# Mutating a minibinder against a Marinimicrobia thioesterase

The target is a thioesterase from a Marinimicrobia bacterium.

Target sequence: MIQFCFMIHPGFNFKISSILNHKDLRKEDFEFISSIDTRWRDMDAIQHVNNATILSYYETVRVEFLGRLGFSLVKRQSNGVILASMQIDYFSQISHPSKIHVGCRITRIGTKSFDLCSALFSELSEYPISAGKFVLVTFDYINQKTIPISKSIKDSYLPFID

Starting binder: MIVELQTSSGEQVTVDLDRRSDRYDKLVAALRRDAPEAEASLRAAYDAFVDAFQNATTDDERLEAVKSLIRAYRRAQVIWLQARRRRQ

Backbone model:
């Protein structure tokens, strides 16, 4: 029996690389969630939503999320964002018809870059269909240069504990 | 105190029970200001963790208690952000 005198706190320094990962994400881990209804034409020849189409679901919701933070993803804007890299895990397949919920969470902030954690959920399970990390760079398209991380991004920062 | 957990699935996890996270203290302070009911819920989740961890008889049960606490912390972060946005 572990004695109470060693002062257990919720903010423990867990060595957590294996405790919770992307497959353990839930909808309540996301302050921002938006939904997309699939279409028949989203499926490939084996009647599952194509992985390239899943990237478009991520992008559609990411554009909405960034728009709410004051960014424009159209040309001729000084307040833009570039996708620099992404790492995506696919945990299960989905078919049409489905309603897909996509969450967005800012988990790392650098000088002019930030990481977006995003995950896809269906109505059928609490577990994600897919999850990923997207590295984004704030960018002024008019002057063609990177810009510092905005206050709106800093105000939305929710790192995972670890 | 550092505790090593070995699960039945072969996972090996290290938990440092003596350390307090700077991020936790900042979150508790922010919750007291912006979402006091969520601060109370996080404290209740901590008490439940202590009870579950102490009464566990297997490392699988201990790990599940840790996971539950981490999820409560993550949920409190989201609630805090929602509350702060409503005040702005």
């Amino acid at each position: 029996m572990i004695q109470f005198c060693f002062m257990i706190h919720p903010g423990f320094n867990f060595k957590i690389s294996s405790i919770l990962n992307h497959k353990d994400l839930r909808k309540e881990d996301f302050e921002f969630i938006s939904s997309i209804d699939t279409r028949w034409r989203d499926m490939d020849a084996i009647q599952h939503v194509n992985n390239a189409t899943i990237l478009s679901y991520y992008e559609t919701v990411r554009v909405e999320f960034l728009g709410r933070l004051g960014f424009s993803l159209v040309k001729r804007q000084s307040n833009g964002v570039i996708l620099a890299s992404m790492q995506i895990d696919y945990f299960s397949q989905i078919s049409h018809p489905s309603k897909i919920h996509v969450g967005c969470r800012i988990t790392r902030i650098g000088t002019k870059s930030f990481d977006l954690c995003s995950a896809l959920f269906s109505e059928l399970s609490e577990y994600p269909i897919s999850a990923g990390k997207f590295v984004l760079v704030t960018f002024d398209y008019i002057n063609q240069k990177t810009i510092p991380i905005s206050k709106s991004i800093k105000d939305s920062y929710l790192p995972f504990i670890d | 105190m550092i505790v090593e957990l070995q699960t039945s699935s072969g996972e090996q996890v290290t938990v440092d029970l003596d350390r307090r996270s700077d991020r936790y203290d900042k979150l508790v302070a922010a919750l007291r200001r912006d979402a006091p009911e969520a601060e109370a819920s996080l404290r209740a989740a901590y008490d439940a963790f202590v009870d579950a961890f102490q009464n566990a008889t297997t490392d699988d049960e201990r790990l599940e208690a840790v996971k539950s606490l981490i999820r409560a912390y993550r949920r409190a972060q989201v609630i805090w952000l929602q509350a702060r946005r409503r005040r702005q």

All structures and binding outcomes here come from computation, and none is a measurement.

## Design 1: Y73→F

The Y73→F variant is predicted to bind about as well as the starting binder, which remains the reference. On binder helix 3, either ring packs against target I161, and binder Q77 now touches that isoleucine too. The tyrosine hydroxyl appears dispensable in this nonpolar contact.

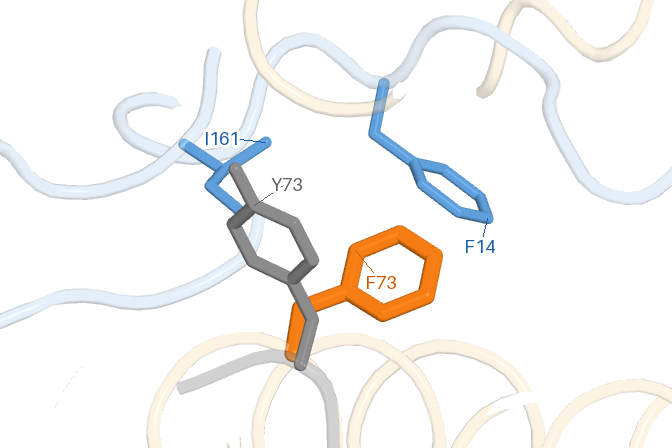
Y73→F beside target F14 and I161, with the old side chain gray, the new one orange and target residues blue. Here and below, any dashes link polar atoms that lie close in one sampled model; the text goes by what most predictions agree on, which may be fewer bonds.

## Design 2: M1→A

When M1→A is applied, predicted binding stays about level. The binder's N-terminal methionine lies against target F6, a contact the short alanine cannot keep. The pose shifts: binder V66 picks up F6 and binder R84 forms a salt bridge with target D155, while binder V15 and Y46 lose target F14 and I8. These exchanges may cancel out.

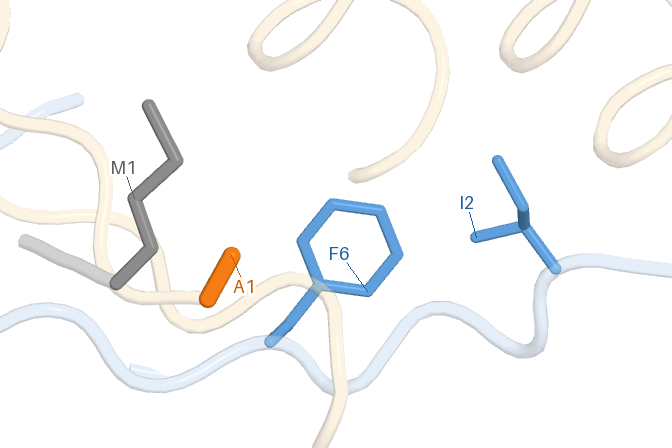
M1→A with target I2 and F6.

## Design 3: R74→K/R85→E

According to the model, R74→K/R85→E likely weakens binding severely, and no reliable pose emerges. In the reference, both helix 3 arginines meet acidic target residues. R74 pairs with D29 and packs against L20 and F160, while R85 pairs with E31 and hydrogen-bonds to S156. Glutamate would put like charge near E31, and lysine lacks arginine's broad hydrogen-bonding group. Either could be responsible.

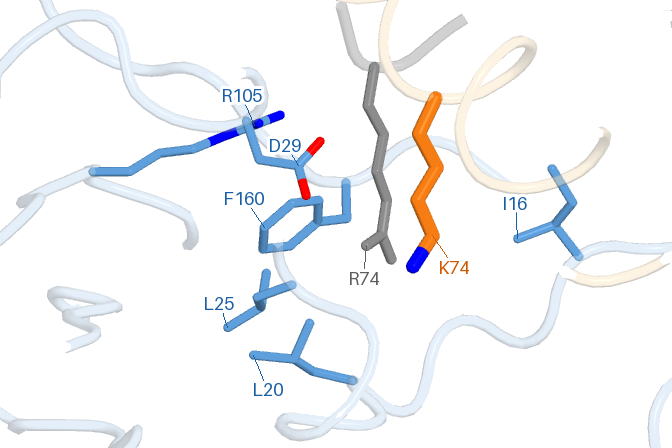
R74→K among target I16, L20, L25, D29, R105 and F160.

## Design 4: Q54→I/R75→K

For Q54→I/R75→K, the prediction is about the same binding as the reference. On helix 2, isoleucine reaches target F4 and C5, where glutamine has no stable contact. On helix 3, lysine only grazes target E28, giving up the arginine's salt bridge. Binder M1 also gains target F4, and binder R71 loses target L20. Gains and losses may balance, or neither site may matter much.

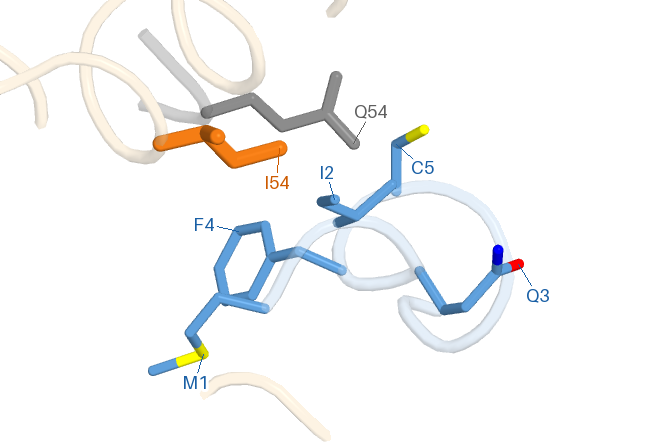
Q54→I with target M1, I2, Q3, F4 and C5.

## Design 5: K67→V/Q77→R

With K67→V/Q77→R, binding is expected to fall sharply, and the model cannot place the binder with confidence. In the reference, K67 on helix 3 lies across target I19 and L20, and Q77 hydrogen-bonds to target R105 and the P159 backbone. Arginine at 77 would face another positive charge, while valine is shorter than lysine and less suited to a helix. The two effects cannot be separated here.

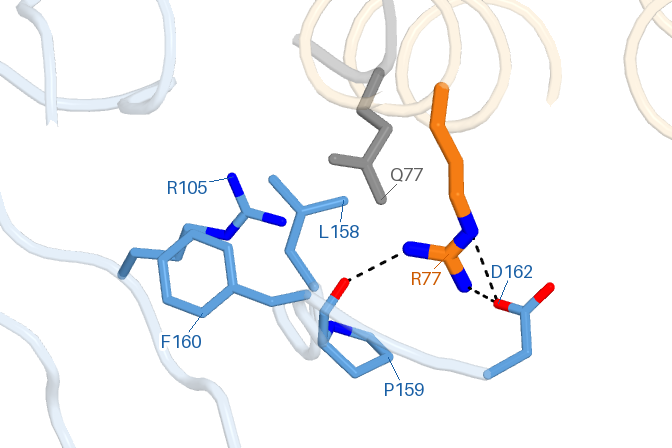
Q77→R with target R105, L158, P159, F160 and D162.

## Design 6: Q54→E/K67→R

The model suggests that Q54→E/K67→R has little effect on binding. Binder E54 gains a contact with target C5. Binder R67 keeps the packing on target L20 and swaps packing on I19 for a hydrogen bond to its backbone. Either long, basic side chain seems acceptable at 67.

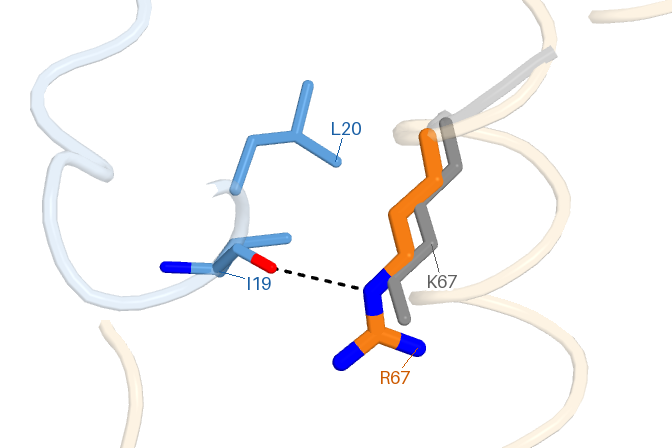
K67→R beside target I19 and L20.

## Design 7: M1→I

The M1→I variant comes out about even with the reference in predicted binding. Isoleucine is hydrophobic, but like alanine it fails to hold target F6. Since both replacements lose this contact at no evident cost, the binder's N-terminus probably contributes little.

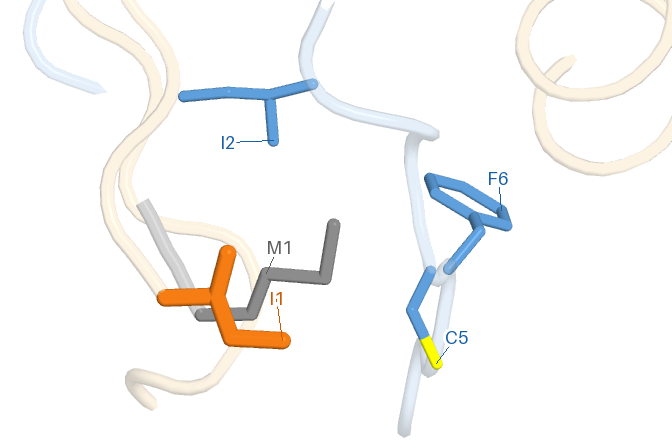
M1→I with target I2, C5 and F6.

## Design 8: D16→M/R71→Q

Applying D16→M/R71→Q brings a large drop in predicted binding and leaves no dependable pose. In the reference, D16 on strand 2 only brushes target F12 and N13. R71 on helix 3 packs against target L20 and forms a salt bridge with D24, despite the nearby positive charge of target R26. Losing that bridge to a neutral glutamine is a plausible cause, though D16→M may share the blame.

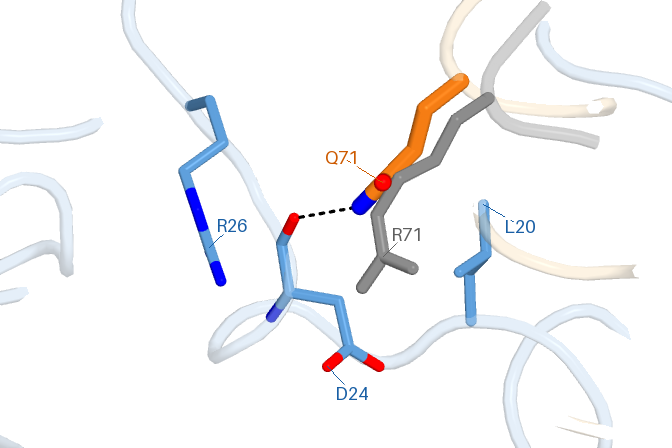
R71→Q with target L20, D24 and R26.

## Design 9: E11→S

Going by the model, E11→S likely leaves binding much as it is. The strand 2 glutamate has only a faint contact with target S18, and serine has no lasting one. The pose shifts and binder Y46 again loses target I8, suggesting that both contacts are peripheral.

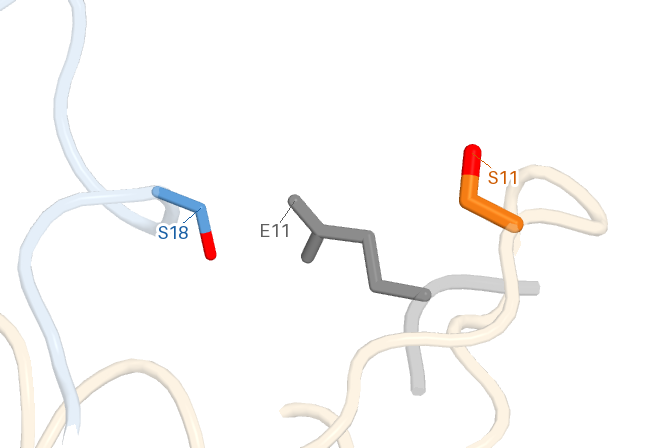
E11→S near target S18.

## Design 10: K67→R/R84→K

The forecast for K67→R/R84→K is essentially unchanged binding. Binder R67 again hydrogen-bonds to the backbone of target I19 and packs on L20. Late in helix 3, K84 keeps the arginine's hydrogen bond to the target D155 backbone but loses the packing there. Both mutations preserve charge and most of their reach, which may explain the tolerance.

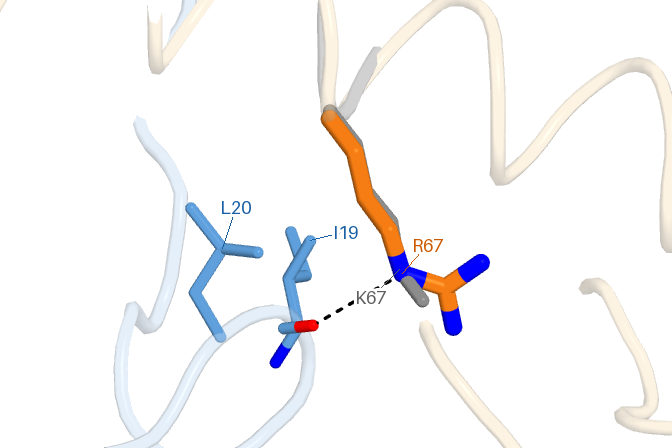
K67→R against target I19 and L20.

## Design 11: R20→F

When R20→F is introduced, binding is predicted to strengthen, and this design becomes the reference. The helix 1 arginine hardly reaches target G11, whereas phenylalanine packs against target I19 and I161. The pose shifts, bringing binder R23 onto I161 as well, while binder V13, V15 and Y46 lose target I19, F14 and I8, respectively. A nonpolar ring spanning the two isoleucines apparently outweighs those losses.

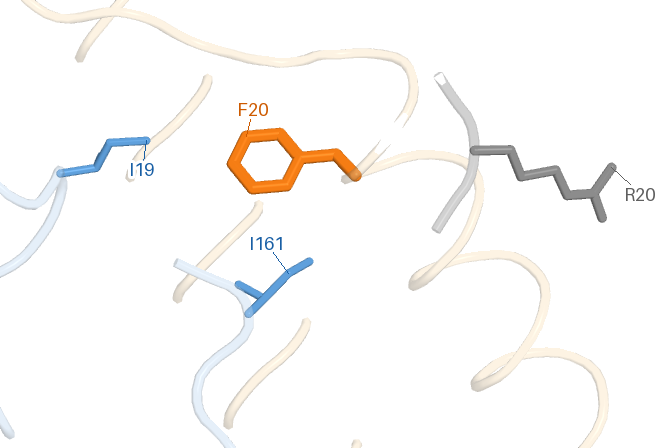
R20→F with target I19 and I161, the old binder laid onto the new pose.

## Design 12: A30→K/R33→Q/A56→G

The model indicates that A30→K/R33→Q/A56→G likely enhances binding, so all three join R20→F in the reference. Positions 30 and 33 lie on helix 1 and 56 in a loop, and none holds a steady target contact before or after. Elsewhere, binder V13 regains target I19, binder F20 adds target D162, and binder R74 packs against target D29. The effect seems indirect, and the contacts do not show which mutation produces it.

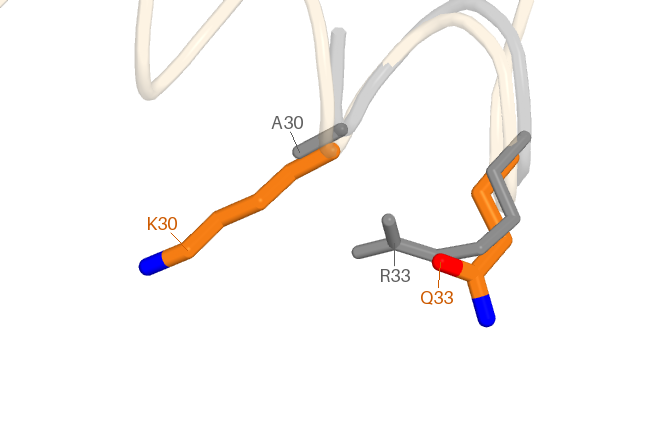
A30→K and R33→Q, with no target residue close enough to draw.

## Design 13: R71→A/R85→M

The R71→A/R85→M variant is predicted to bind less well than the reference. Binder A71 loses the arginine's packing on target L20 and only skims D29. Binder M85 gives up the salt bridge with target E31 and the hydrogen bond to S156, barely reaching target E31 and R68.

The pose shifts. Binder R74 gains contacts with target L25 and R105, but binder R75 nears the like charge of target R26, and binder F20, R23 and K67 each lose an interaction. Removing positive charge opposite an acidic surface may be costly, although neither mutation is tested alone.

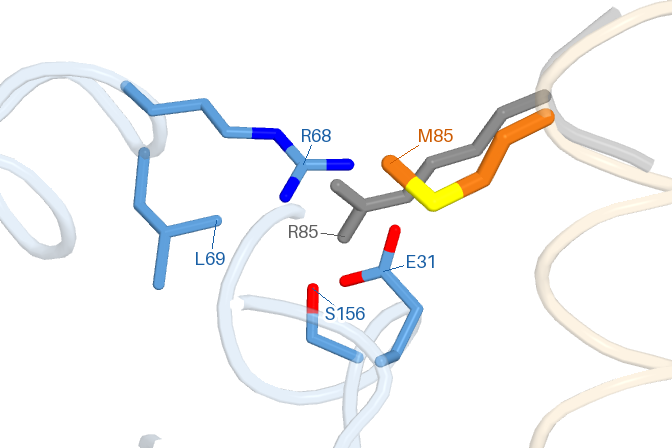
R85→M with target E31, R68, L69 and S156.

## Design 14: Y73→M

With Y73→M in place, the hold on the target is expected to weaken. Methionine still packs on target I161, but the pose shifts and binder F20 and I70 lose that residue. Binder R23 moves its hydrogen bond from the backbone of target F160 to that of D162, while binder Q77 and Q82 gain target I161 and E31. Since phenylalanine is tolerated in design 1, a rigid ring may organize the packing around I161 better than a flexible chain does.

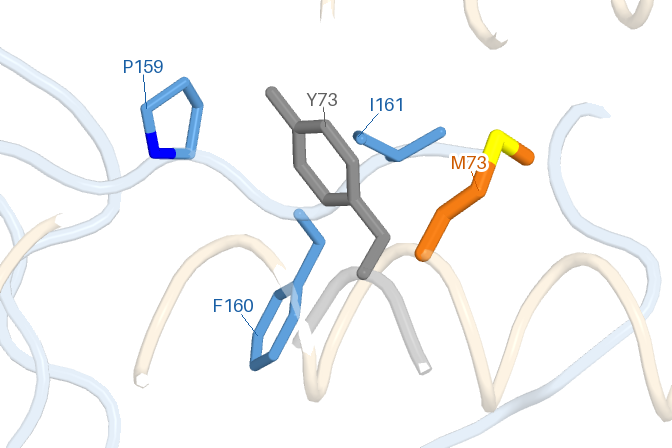
Y73→M beside target P159, F160 and I161.

## Design 15: S68→E

From the model's output, S68→E likely makes little difference to binding. Although position 68 is on helix 3 beside interface residues, neither serine nor glutamate engages the target steadily. The added charge probably sits too far from it to matter.

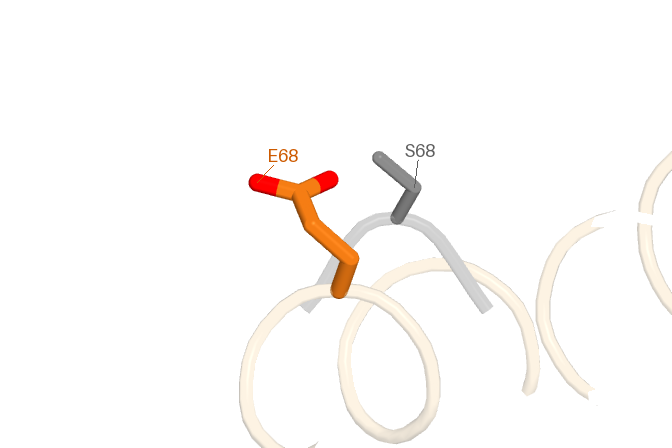
S68→E, with no target residue near enough to be shown.

## Design 16: E39→I/R84→K

For E39→I/R84→K, the prediction is stronger binding, and both mutations enter the reference. Position 39 on helix 2 has no stable target contact as either residue, and binder K84 loses the hydrogen bond to the target D155 backbone. Meanwhile, binder R71 and R74 both gain salt bridges with target D24. These may account for the improvement, but the contacts do not reveal how either mutation brings them about.

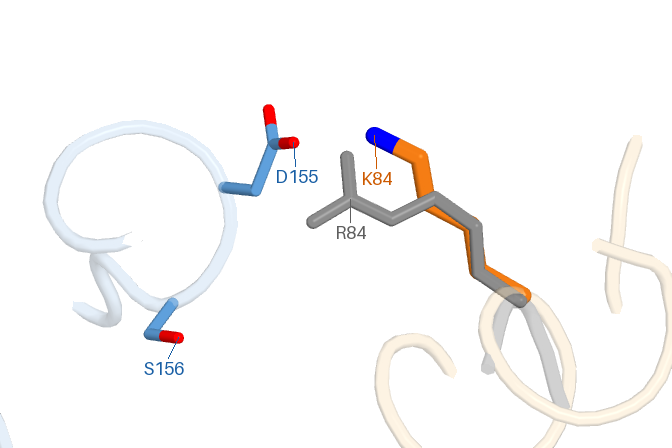
R84→K with target D155 and S156.

## Design 17: T58→S/Y73→M/Q82→H

When T58→S/Y73→M/Q82→H is applied, predicted binding weakens, so the reference stands. Binder loop position 58 stays off the interface. On helix 3, H82 packs on target E31 and hydrogen-bonds to its backbone, where glutamine makes only glancing contact. Binder M73 keeps target I161, but binder L69 and I70 lose it, and binder R23 loses its bond to the target F160 backbone. The resemblance to design 14 makes Y73→M the likeliest cause.

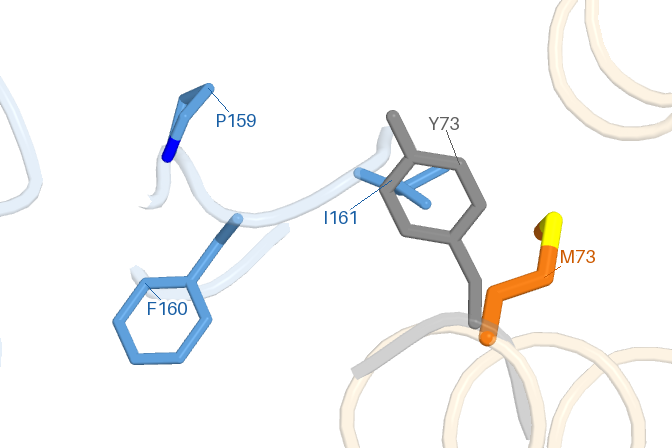
Y73→M with target P159, F160 and I161.

## The final binder

The best overall is design 16, carrying R20→F/A30→K/R33→Q/E39→I/A56→G/R84→K. It is predicted to bind far better than the starting binder, with a confidently modelled interface.

Final binder: MIVELQTSSGEQVTVDLDRFSDRYDKLVAKLRQDAPEAIASLRAAYDAFVDAFQNGTTDDERLEAVKSLIRAYRRAQVIWLQAKRRRQ

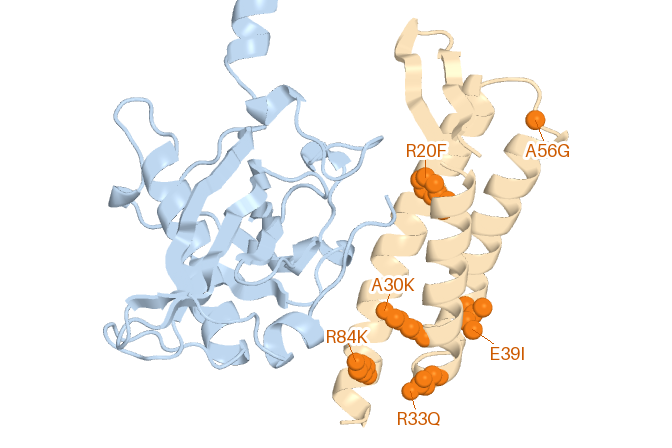
The final complex, with the target pale blue, the binder pale orange and side chains that differ from the start as orange spheres.

## What this target wants from a binder

The predictions favor nonpolar packing on target I19, L20 and I161, supplied by binder V13, F20, L69, I70 and Y73 and the long side chains of R23 and K67. Aromatic rings at 20 and 73 have the clearest support from single mutations, and position 67 accepts lysine or arginine. Farther along helix 3, V78 covers target D29, F30 and E31, while W80 and L81 pack on target L158.

Around this packing, the models favor positive charge opposite the target's acids: binder R71 at D24, R74 at D24 and D29, and R85 at E31. Neutral, polar Q77 bonds to target R105 and the P159 backbone, and binder R23 bonds to the target F160 backbone. Binder positions 1, 11, 54 and 68 tolerate the replacements tried.

The predictions argue against methionine at 73. They also discourage replacing the arginines at 71, 74 and 85, shortening position 67 to valine, or placing a positive charge at 77, though each of those cautions rests on mutations made in pairs.